Biochemist: Which surface of bacteriohemerythrin does this 63-residue minibinder cover? Here are the starting sequences.

Target: MQRGSLKIEWDESLMTGNRIIDLQHKYLIDIINELAEAIEAGTAGSVISKIINLLKYYTLWHFEREEQCMERYKCPMAEQNKSAHGKFIETFESFQEEYRQSGGTEDIAMRMYTELTDWLVKHIKKIDMGIEPCIHSYESSKNGND

Binder: MEREMDEDEQFFKEFFPRRFYEMFEEVRKSSPDFEETLEEALEQFREFMEFMAKFFEDQRRRQ

Computed backbone of the complex, before any changes:
């Protein structure tokens, strides 16, 4: 009954229109869904902790690439995005520490999964959707100067 | 603690390439104009692997 209900489905509502960013978002969702599958299967807490680390490091890299993109194209949401990323990482690390201190309880892993998915979907729809319009505006301005 | 960091690096090197390859094959099958996406995905994968290598190197230096 609960299988499948915990996974994020990739669909067009999550597409920013930027091919590179969309690939990175899709892979993030794949890792998140792998975490959900591992939790539902009753996988050992040490393995779940490693998946959480993978998710953290891929997220950090993705955030860095996204921030560099917004800086390159002088996007108006760049500061807001960087601030949101910083707060998310702090929250992520707090959950990760709580999970480690608990000895890897399933309840904490499920809370972490829920918080990560809620945050990611909202962030994509609210901030990341601005990336492609921003790039288009910048390139139109540059071409007009030529 | 040191052993746990080595285990994390080993797990990452084994897990992430396999999962990435699986996602990549799914995109290849479903995307009609995917060749440019393929090259970009491979480049991003290499960049991420380099990021992780630096991260693990930095952790070893702090010990």
């Amino acid at each position: 009954m609960q299988r499948g209900s915990l996974k994020i489905e990739w669909d067009e509502s999550l597409m920013t229109g930027n091919r590179i960013i969309d690939l990175q978002h899709k892979y993030l969702i794949d890792i998140i869904n792998e975490l959900a599958e591992a939790i539902e299967a009753g996988t050992a807490g040490s393995v779940i902790s490693k998946i959480i680390n993978l998710l953290k490091y891929y997220t950090l890299w993705h955030f860095e690439r996204e921030e560099q993109c917004m800086e390159r194209y002088k996007c108006p949401m760049a500061e807001q995005n960087k601030s949101a990323h910083g707060k998310f990482i702090e929250t992520f690390e707090s959950f990760q520490e709580e999970y480690r201190q608990s000895g890897g309880t399933e309840d904490i892993a499920m809370r972490m999964y829920t918080e990560l998915t809620d945050w990611l979907v909202k962030h994509i729809k609210k901030i990341d959707m601005g990336i492609e319009p921003c790039i288009h505006s910048y390139e139109s301005s540059k071409n007009g100067n030529d | 603690m040191e052993r746990e960091m080595d285990e994390d690096e080993q797990f990452f090197k084994e897990f992430f390439p396999r999962r990435f390859y699986e996602m990549f094959e799914e995109v290849r099958k479903s995307s009609p104009d995917f060749e440019e996406t393929l090259e970009e995905a491979l480049e991003q994968f290499r960049e991420f692997m380099e990021f992780m290598a630096k991260f693990f190197e930095d952790q070893r230096r702090r010990q």

Structural biologist: A helical face, where the target's Y27, L54, Y57, Y58 and W61 lie among charged residues such as R19, E34, K50 and R65. The binder meets it with two helices joined by a loop. All structures and binding effects here are computed, not measured. Each step makes replacements in the template, the best binder so far.

Biochemist: Give a verdict on E40A: tighter, looser or the same binding?

Structural biologist: About the same, as predicted. E40, in the second helix, rests against the target's I20. The alanine variant has no reliable pose, so its contacts are uncertain. The template stays.

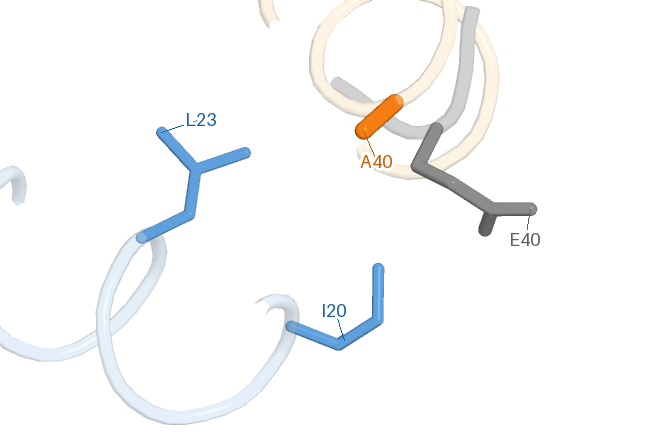
E40A near the target's I20 and L23, with the old side chain gray, the new one orange and target residues blue. These views use one predicted model apiece and draw its polar contacts as dashes; the text goes by what most predictions agree on, which may be fewer bonds.

Biochemist: Is the effect of M23R+Q44L+M52F on affinity positive, negative or null?

Structural biologist: Negative, by prediction. In the template, M23 touches the target's Y27, Q44 hydrogen-bonds to its Q24, and M52 meets its Y57. The variant cannot be placed confidently, and no single replacement can be blamed.

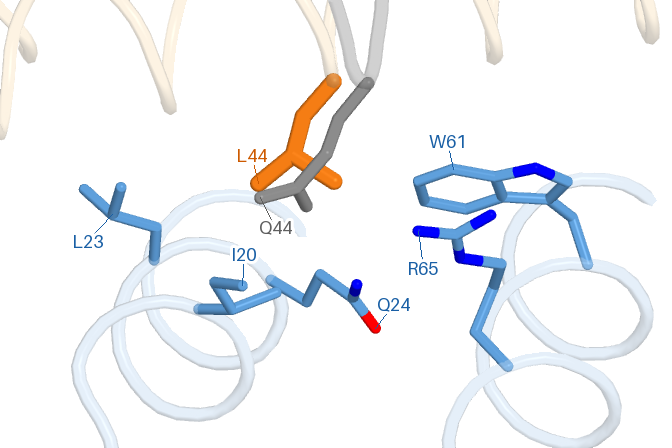
Q44L with the target's I20, Q24 and W61.

Biochemist: Your call on F51W: keep, cut or indifferent?

Structural biologist: Keep; predicted binding improves. F51, in the second helix, touches the target's W61. Tryptophan retains that contact, reaches Y57 and L60, and hydrogen-bonds to E64. Its broader ring and indole NH seem to suit a hydrophobic patch with an acidic edge. This becomes the template.

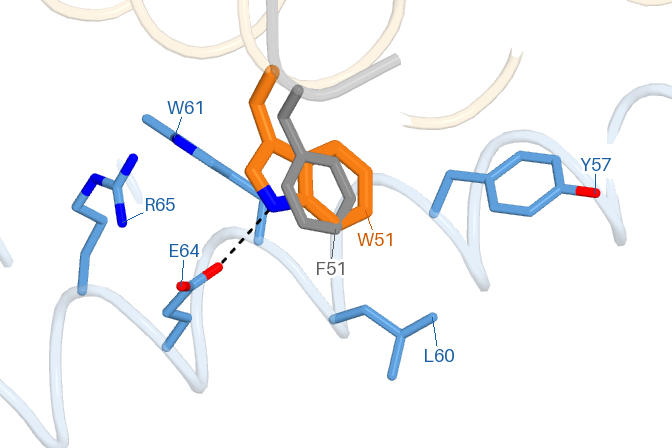
F51W with the target's Y57, L60, W61 and E64.

Biochemist: Does F11I+F20R+Q44R+E47L improve affinity?

Structural biologist: No, predicted affinity drops sharply. The template's F11 lies against the target's K50 and I51, F20 against Y27 and Q44 against I20 and W61, while E47 pairs with R65. Arginines may be unwelcome beside those rings, but without a trustworthy pose the cause stays open.

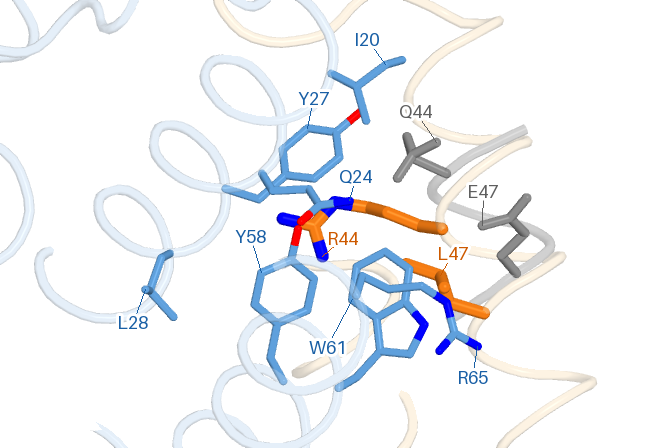
Q44R+E47L laid onto the earlier design's pose, with the target's Q24, W61 and R65.

Biochemist: Is Q44V tighter, looser or the same?

Structural biologist: The same, roughly, in the model. Valine gives up the hydrogen bond to the target's Q24 but nestles against I20, Q24, Y27 and W61. Nonpolar contact may offset the lost bond. The template is unchanged.

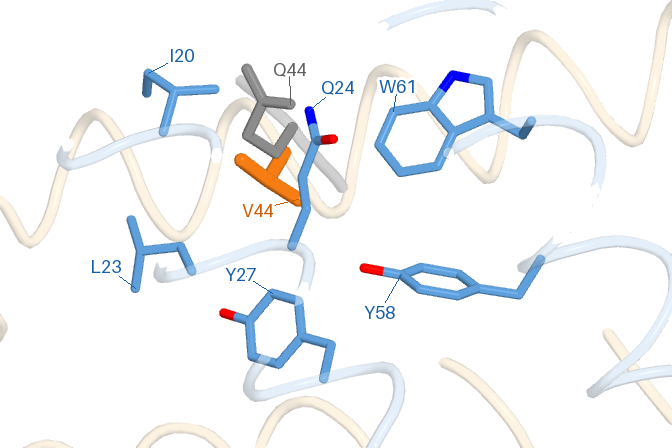
Q44V with the target's I20, Q24, Y27 and W61.

Biochemist: Is the effect of F24Y positive, negative or null?

Structural biologist: Essentially null, as computed. Either ring at this first-helix position only grazes the target's Y27, and the added hydroxyl finds no partner there. It is not carried forward.

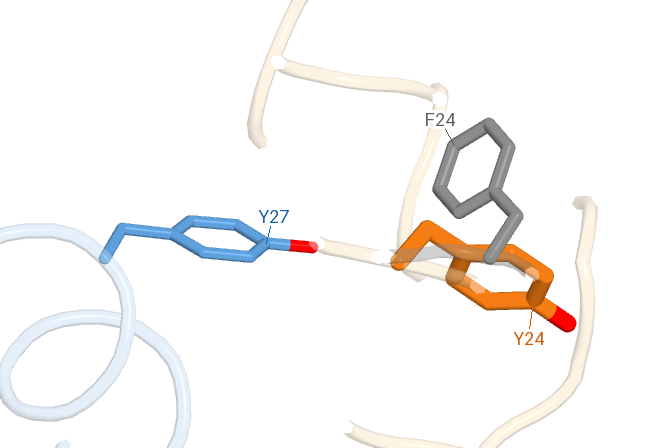
F24Y beside the target's Y27.

Biochemist: Keep or cut E9L+F20V+E36L+Q44V?

Structural biologist: Keep; modelled binding improves, giving a new template. In the loop, L36 trades a salt bridge with the target's R19 for contact with its L23. V44 meets the target's L23, Y27 and W61, V20 still touches Y27, and position 9 remains off the interface. Covering L23 with nonpolar side chains may help, but Q44V alone was neutral, and the credit belongs to the set.

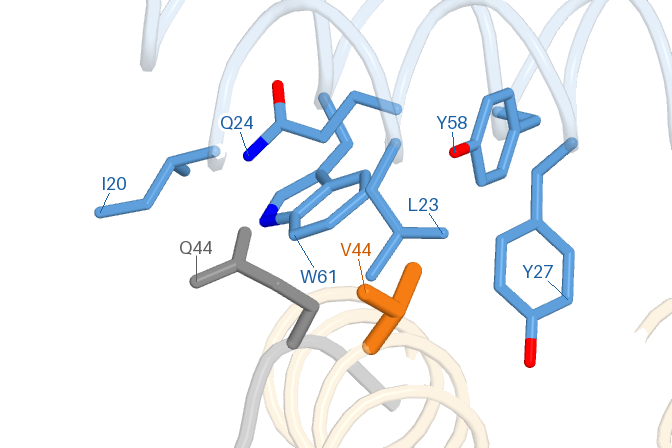
Q44V with the target's L23, Y27 and W61.

Biochemist: Does E7F+F34L+L36F raise affinity?

Structural biologist: No, predicted affinity falls. F7 loses the glutamate's salt bridge to the target's K50. In the loop, F34 touches the target's W10, R19 and D22, with a backbone hydrogen bond to R19, whereas leucine retains only W10. F36 still meets the target's L23. The losses at either 7 or 34 could be responsible.

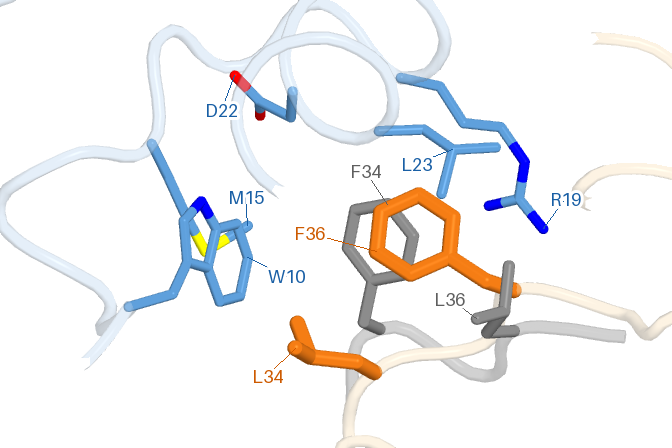
F34L+L36F with the target's W10, R19, D22 and L23.

Biochemist: Your verdict on F15Q?

Structural biologist: Tighter, by prediction, so it enters the template. F15, in the first helix, lies against the target's E34 and L54, while glutamine has no lasting contact. Elsewhere, the binder's D8 gains the target's Y57 and F45 gains its Y27, but other contacts vanish. These shifts don't clearly explain the gain.

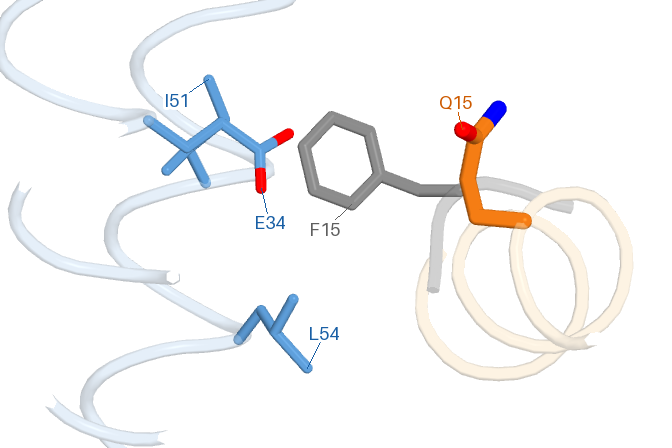
F15Q with the target's E34, I51 and L54.

Biochemist: What effect does M23K have on affinity?

Structural biologist: A strongly negative one, as modelled. M23, in the first helix, spans the target's L23, K26 and Y27. Lysine touches only D30, and the binder's E26 loses its salt bridge to the target's K26. A positive charge probably fits poorly on this largely nonpolar patch next to another lysine.

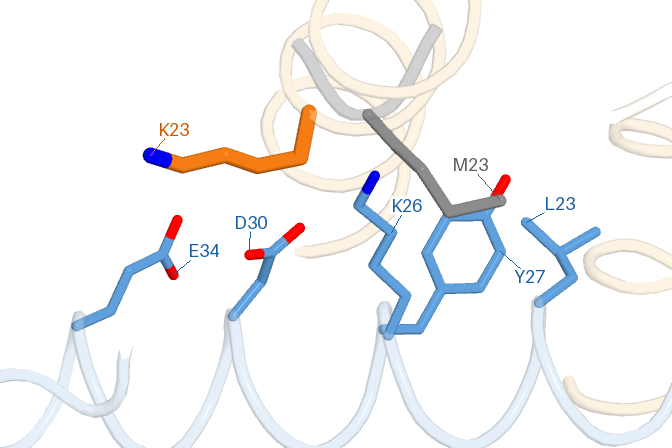
M23K with the target's L23, K26, Y27 and D30.

Biochemist: Keep, cut or indifferent on L38Y?

Structural biologist: Cut; predicted binding is far worse. Neither residue at this position, early in the second helix, holds a contact with the target. Yet the binder's F34 loses the target's W10 and its hydrogen bond to R19. The bulkier ring may disturb the neighboring loop indirectly.

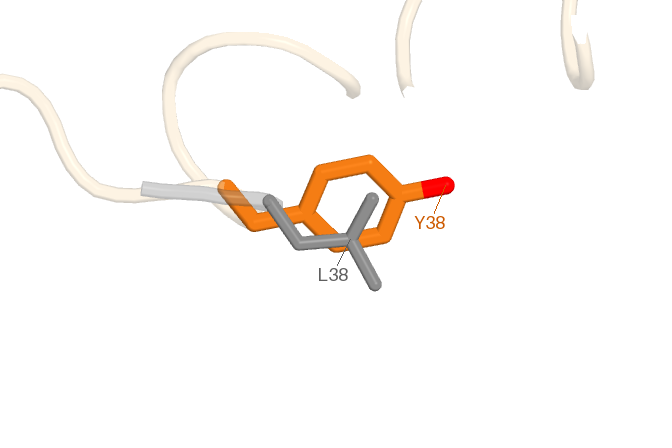
L38Y, with no target residue close enough to be drawn.

Biochemist: Does Q15F+F45A+M52V improve affinity?

Structural biologist: Yes, computed affinity improves, and this is the new template. The restored F15 covers the target's I31, E34 and L54. A45 merely brushes Y27, which phenylalanine rested on, and V52 keeps methionine's contact with Y57. The binder's F11 and F16 also gain contacts. Since removing F15 helped earlier, its value may depend on the other replacements, which aren't tested separately.

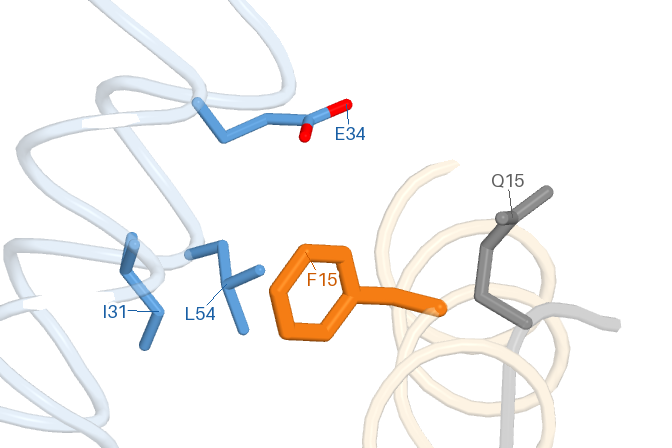
Q15F with the target's I31, E34 and L54.

Biochemist: Tighter, looser or the same with E40Y?

Structural biologist: Looser, the prediction says. E40 now forms a salt bridge with the target's R19. Tyrosine hydrogen-bonds to that arginine and touches I20 and L23, but the binder's V20 and V27 lose the target's Y27 and W10. Alanine was tolerated in the starting design, so bulk may matter as much as the lost charge.

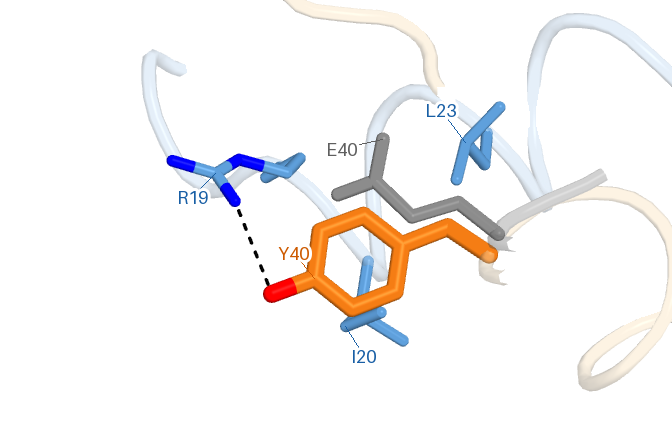
E40Y with the target's R19, I20 and L23.

Biochemist: Is F11I positive, negative or null?

Structural biologist: Strongly negative in the prediction, with no dependable pose. F11, in the first helix, lies on the target's K50 and I51. Isoleucine is hydrophobic too, so the ring's reach or flat shape probably matters. This replacement could also have contributed to the earlier drop with F11I+F20R+Q44R+E47L.

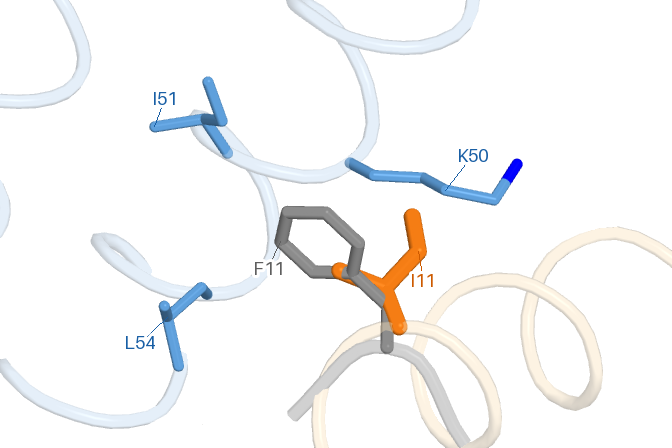
F11I laid onto the earlier design's pose, with the target's K50, I51 and L54.

Biochemist: What is your call on M1S+E47L?

Structural biologist: Keep; binding is predicted to improve, and both join the template. Position 1 stays clear of the target. L47 exchanges a salt bridge with the target's R65 for packing against its W61, while the binder's R19 switches from the target's E34 to D30. Covering the tryptophan is a plausible reason, though E47L is not isolated.

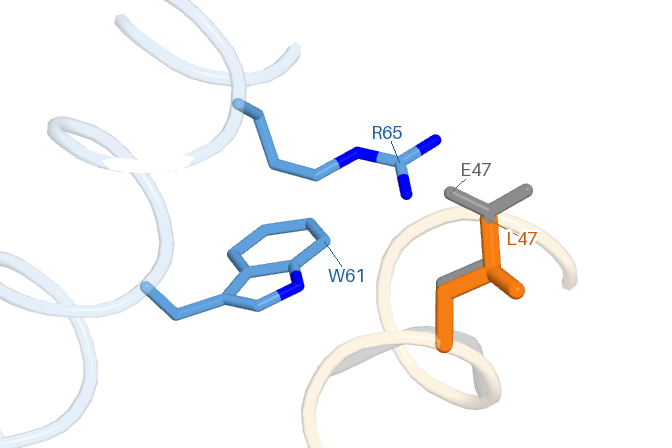
E47L with the target's W61 and R65.

Biochemist: Does F15K+M23V+A41L strengthen binding?

Structural biologist: No, modelled affinity drops steeply. K15 forms a salt bridge with the target's E34 but abandons I31 and L54, and the binder's F16 also leaves L54. V23 keeps the target's K26 and Y27 and adds D30. L41 retains a backbone hydrogen bond to Y27 and presses against it. Lost hydrophobic cover or crowding could be at fault, though glutamine at 15 shows the ring is not always needed.

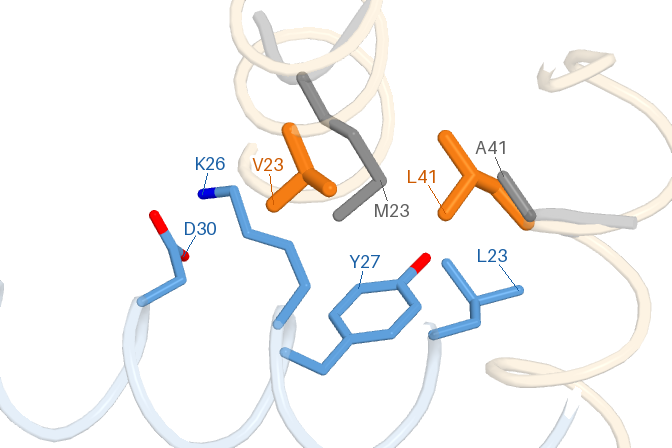
M23V+A41L with the target's L23, K26, Y27 and D30.

Biochemist: Give a verdict on F34A.

Structural biologist: Far looser, by prediction. Alanine loses the ring's contacts with the target's W10, R19 and D22, along with the backbone hydrogen bond. The binder's distant L47 also slips off the target's W61. F34 appears to anchor the loop, which fits the earlier results with F34L in combination and with L38Y.

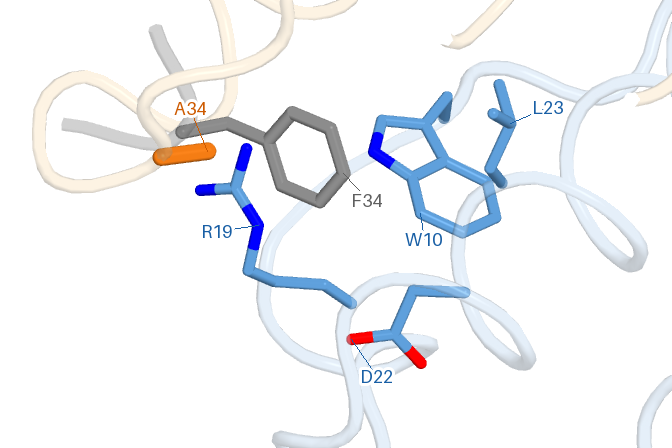
F34A with the target's W10, R19 and D22.

Biochemist: Is the effect of F11E+F12I+L36F+F48D positive, negative or null?

Structural biologist: Heavily negative, as computed, and the pose is unresolved. In the template, F11 meets the target's K50 and I51; F12 its N53, L54 and Y57; L36 its L23; and F48 its L54, Y57, Y58 and W61. Burying aspartate among those rings should be costly, but F11 is lost too, so the blame cannot be assigned.

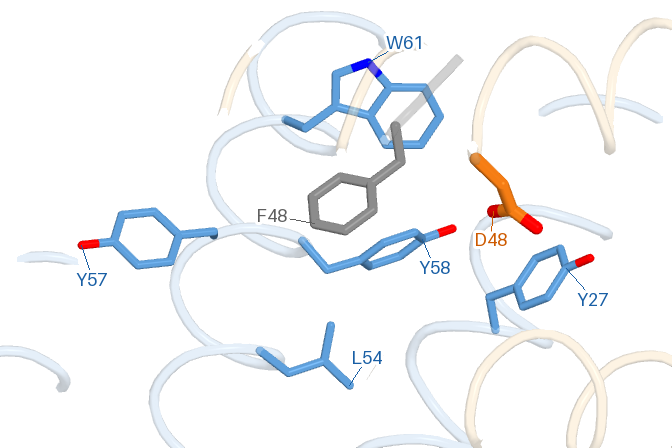
F48D laid onto the earlier design's pose, with the target's L54, Y57, Y58 and W61.

Biochemist: Which design comes out best overall?

Structural biologist: The template carrying M1S+E9L+F20V+E36L+Q44V+F45A+E47L+F51W+M52V. It is predicted to bind far better than the start, with a confidently modelled interface.

Final sequence: SEREMDEDLQFFKEFFPRRVYEMFEEVRKSSPDFELTLEEALEVARLFMEWVAKFFEDQRRRQ

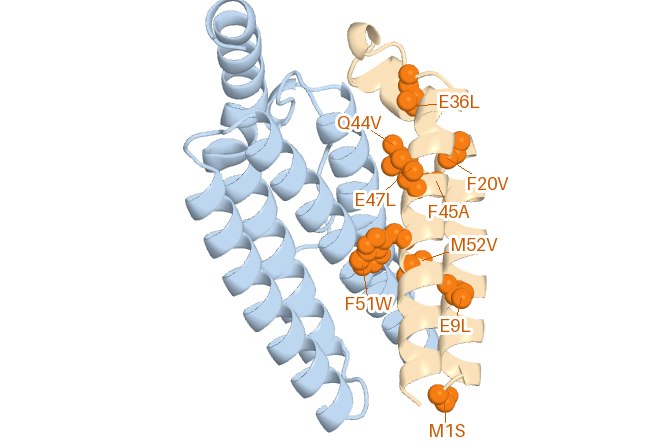
The whole final complex, with the target pale blue, the binder pale orange and side chains that differ from the start as orange spheres.

Biochemist: What does this target want from a binder?

Structural biologist: The predictions favor a broad hydrophobic face with aromatic anchors. Single replacements support three: F11 on the target's K50 and I51, F34 on its W10, R19 and D22, and W51 on its Y57, L60 and W61, with a hydrogen bond to E64. The binder's F12, F16 and F48 cover the area around the target's L54, though none is tested alone, and the benefit of F15 depends on context.

Between the anchors, the models favor aliphatic side chains: M23 on the target's K26 and Y27, and, from combined replacements, V20 on Y27, L36 on L23, and V44 and L47 around W61. At the rim, the binder's R18, R19, E26 and E40 pair with the target's E34, D30, K26 and R19, respectively.

The predictions argue against shrinking the rings at binder positions 11 and 34, putting lysine at 23, or putting tyrosine at 38 or 40. Burying a charge in the aromatic center also looks unfavorable, though that evidence comes only from combined replacements.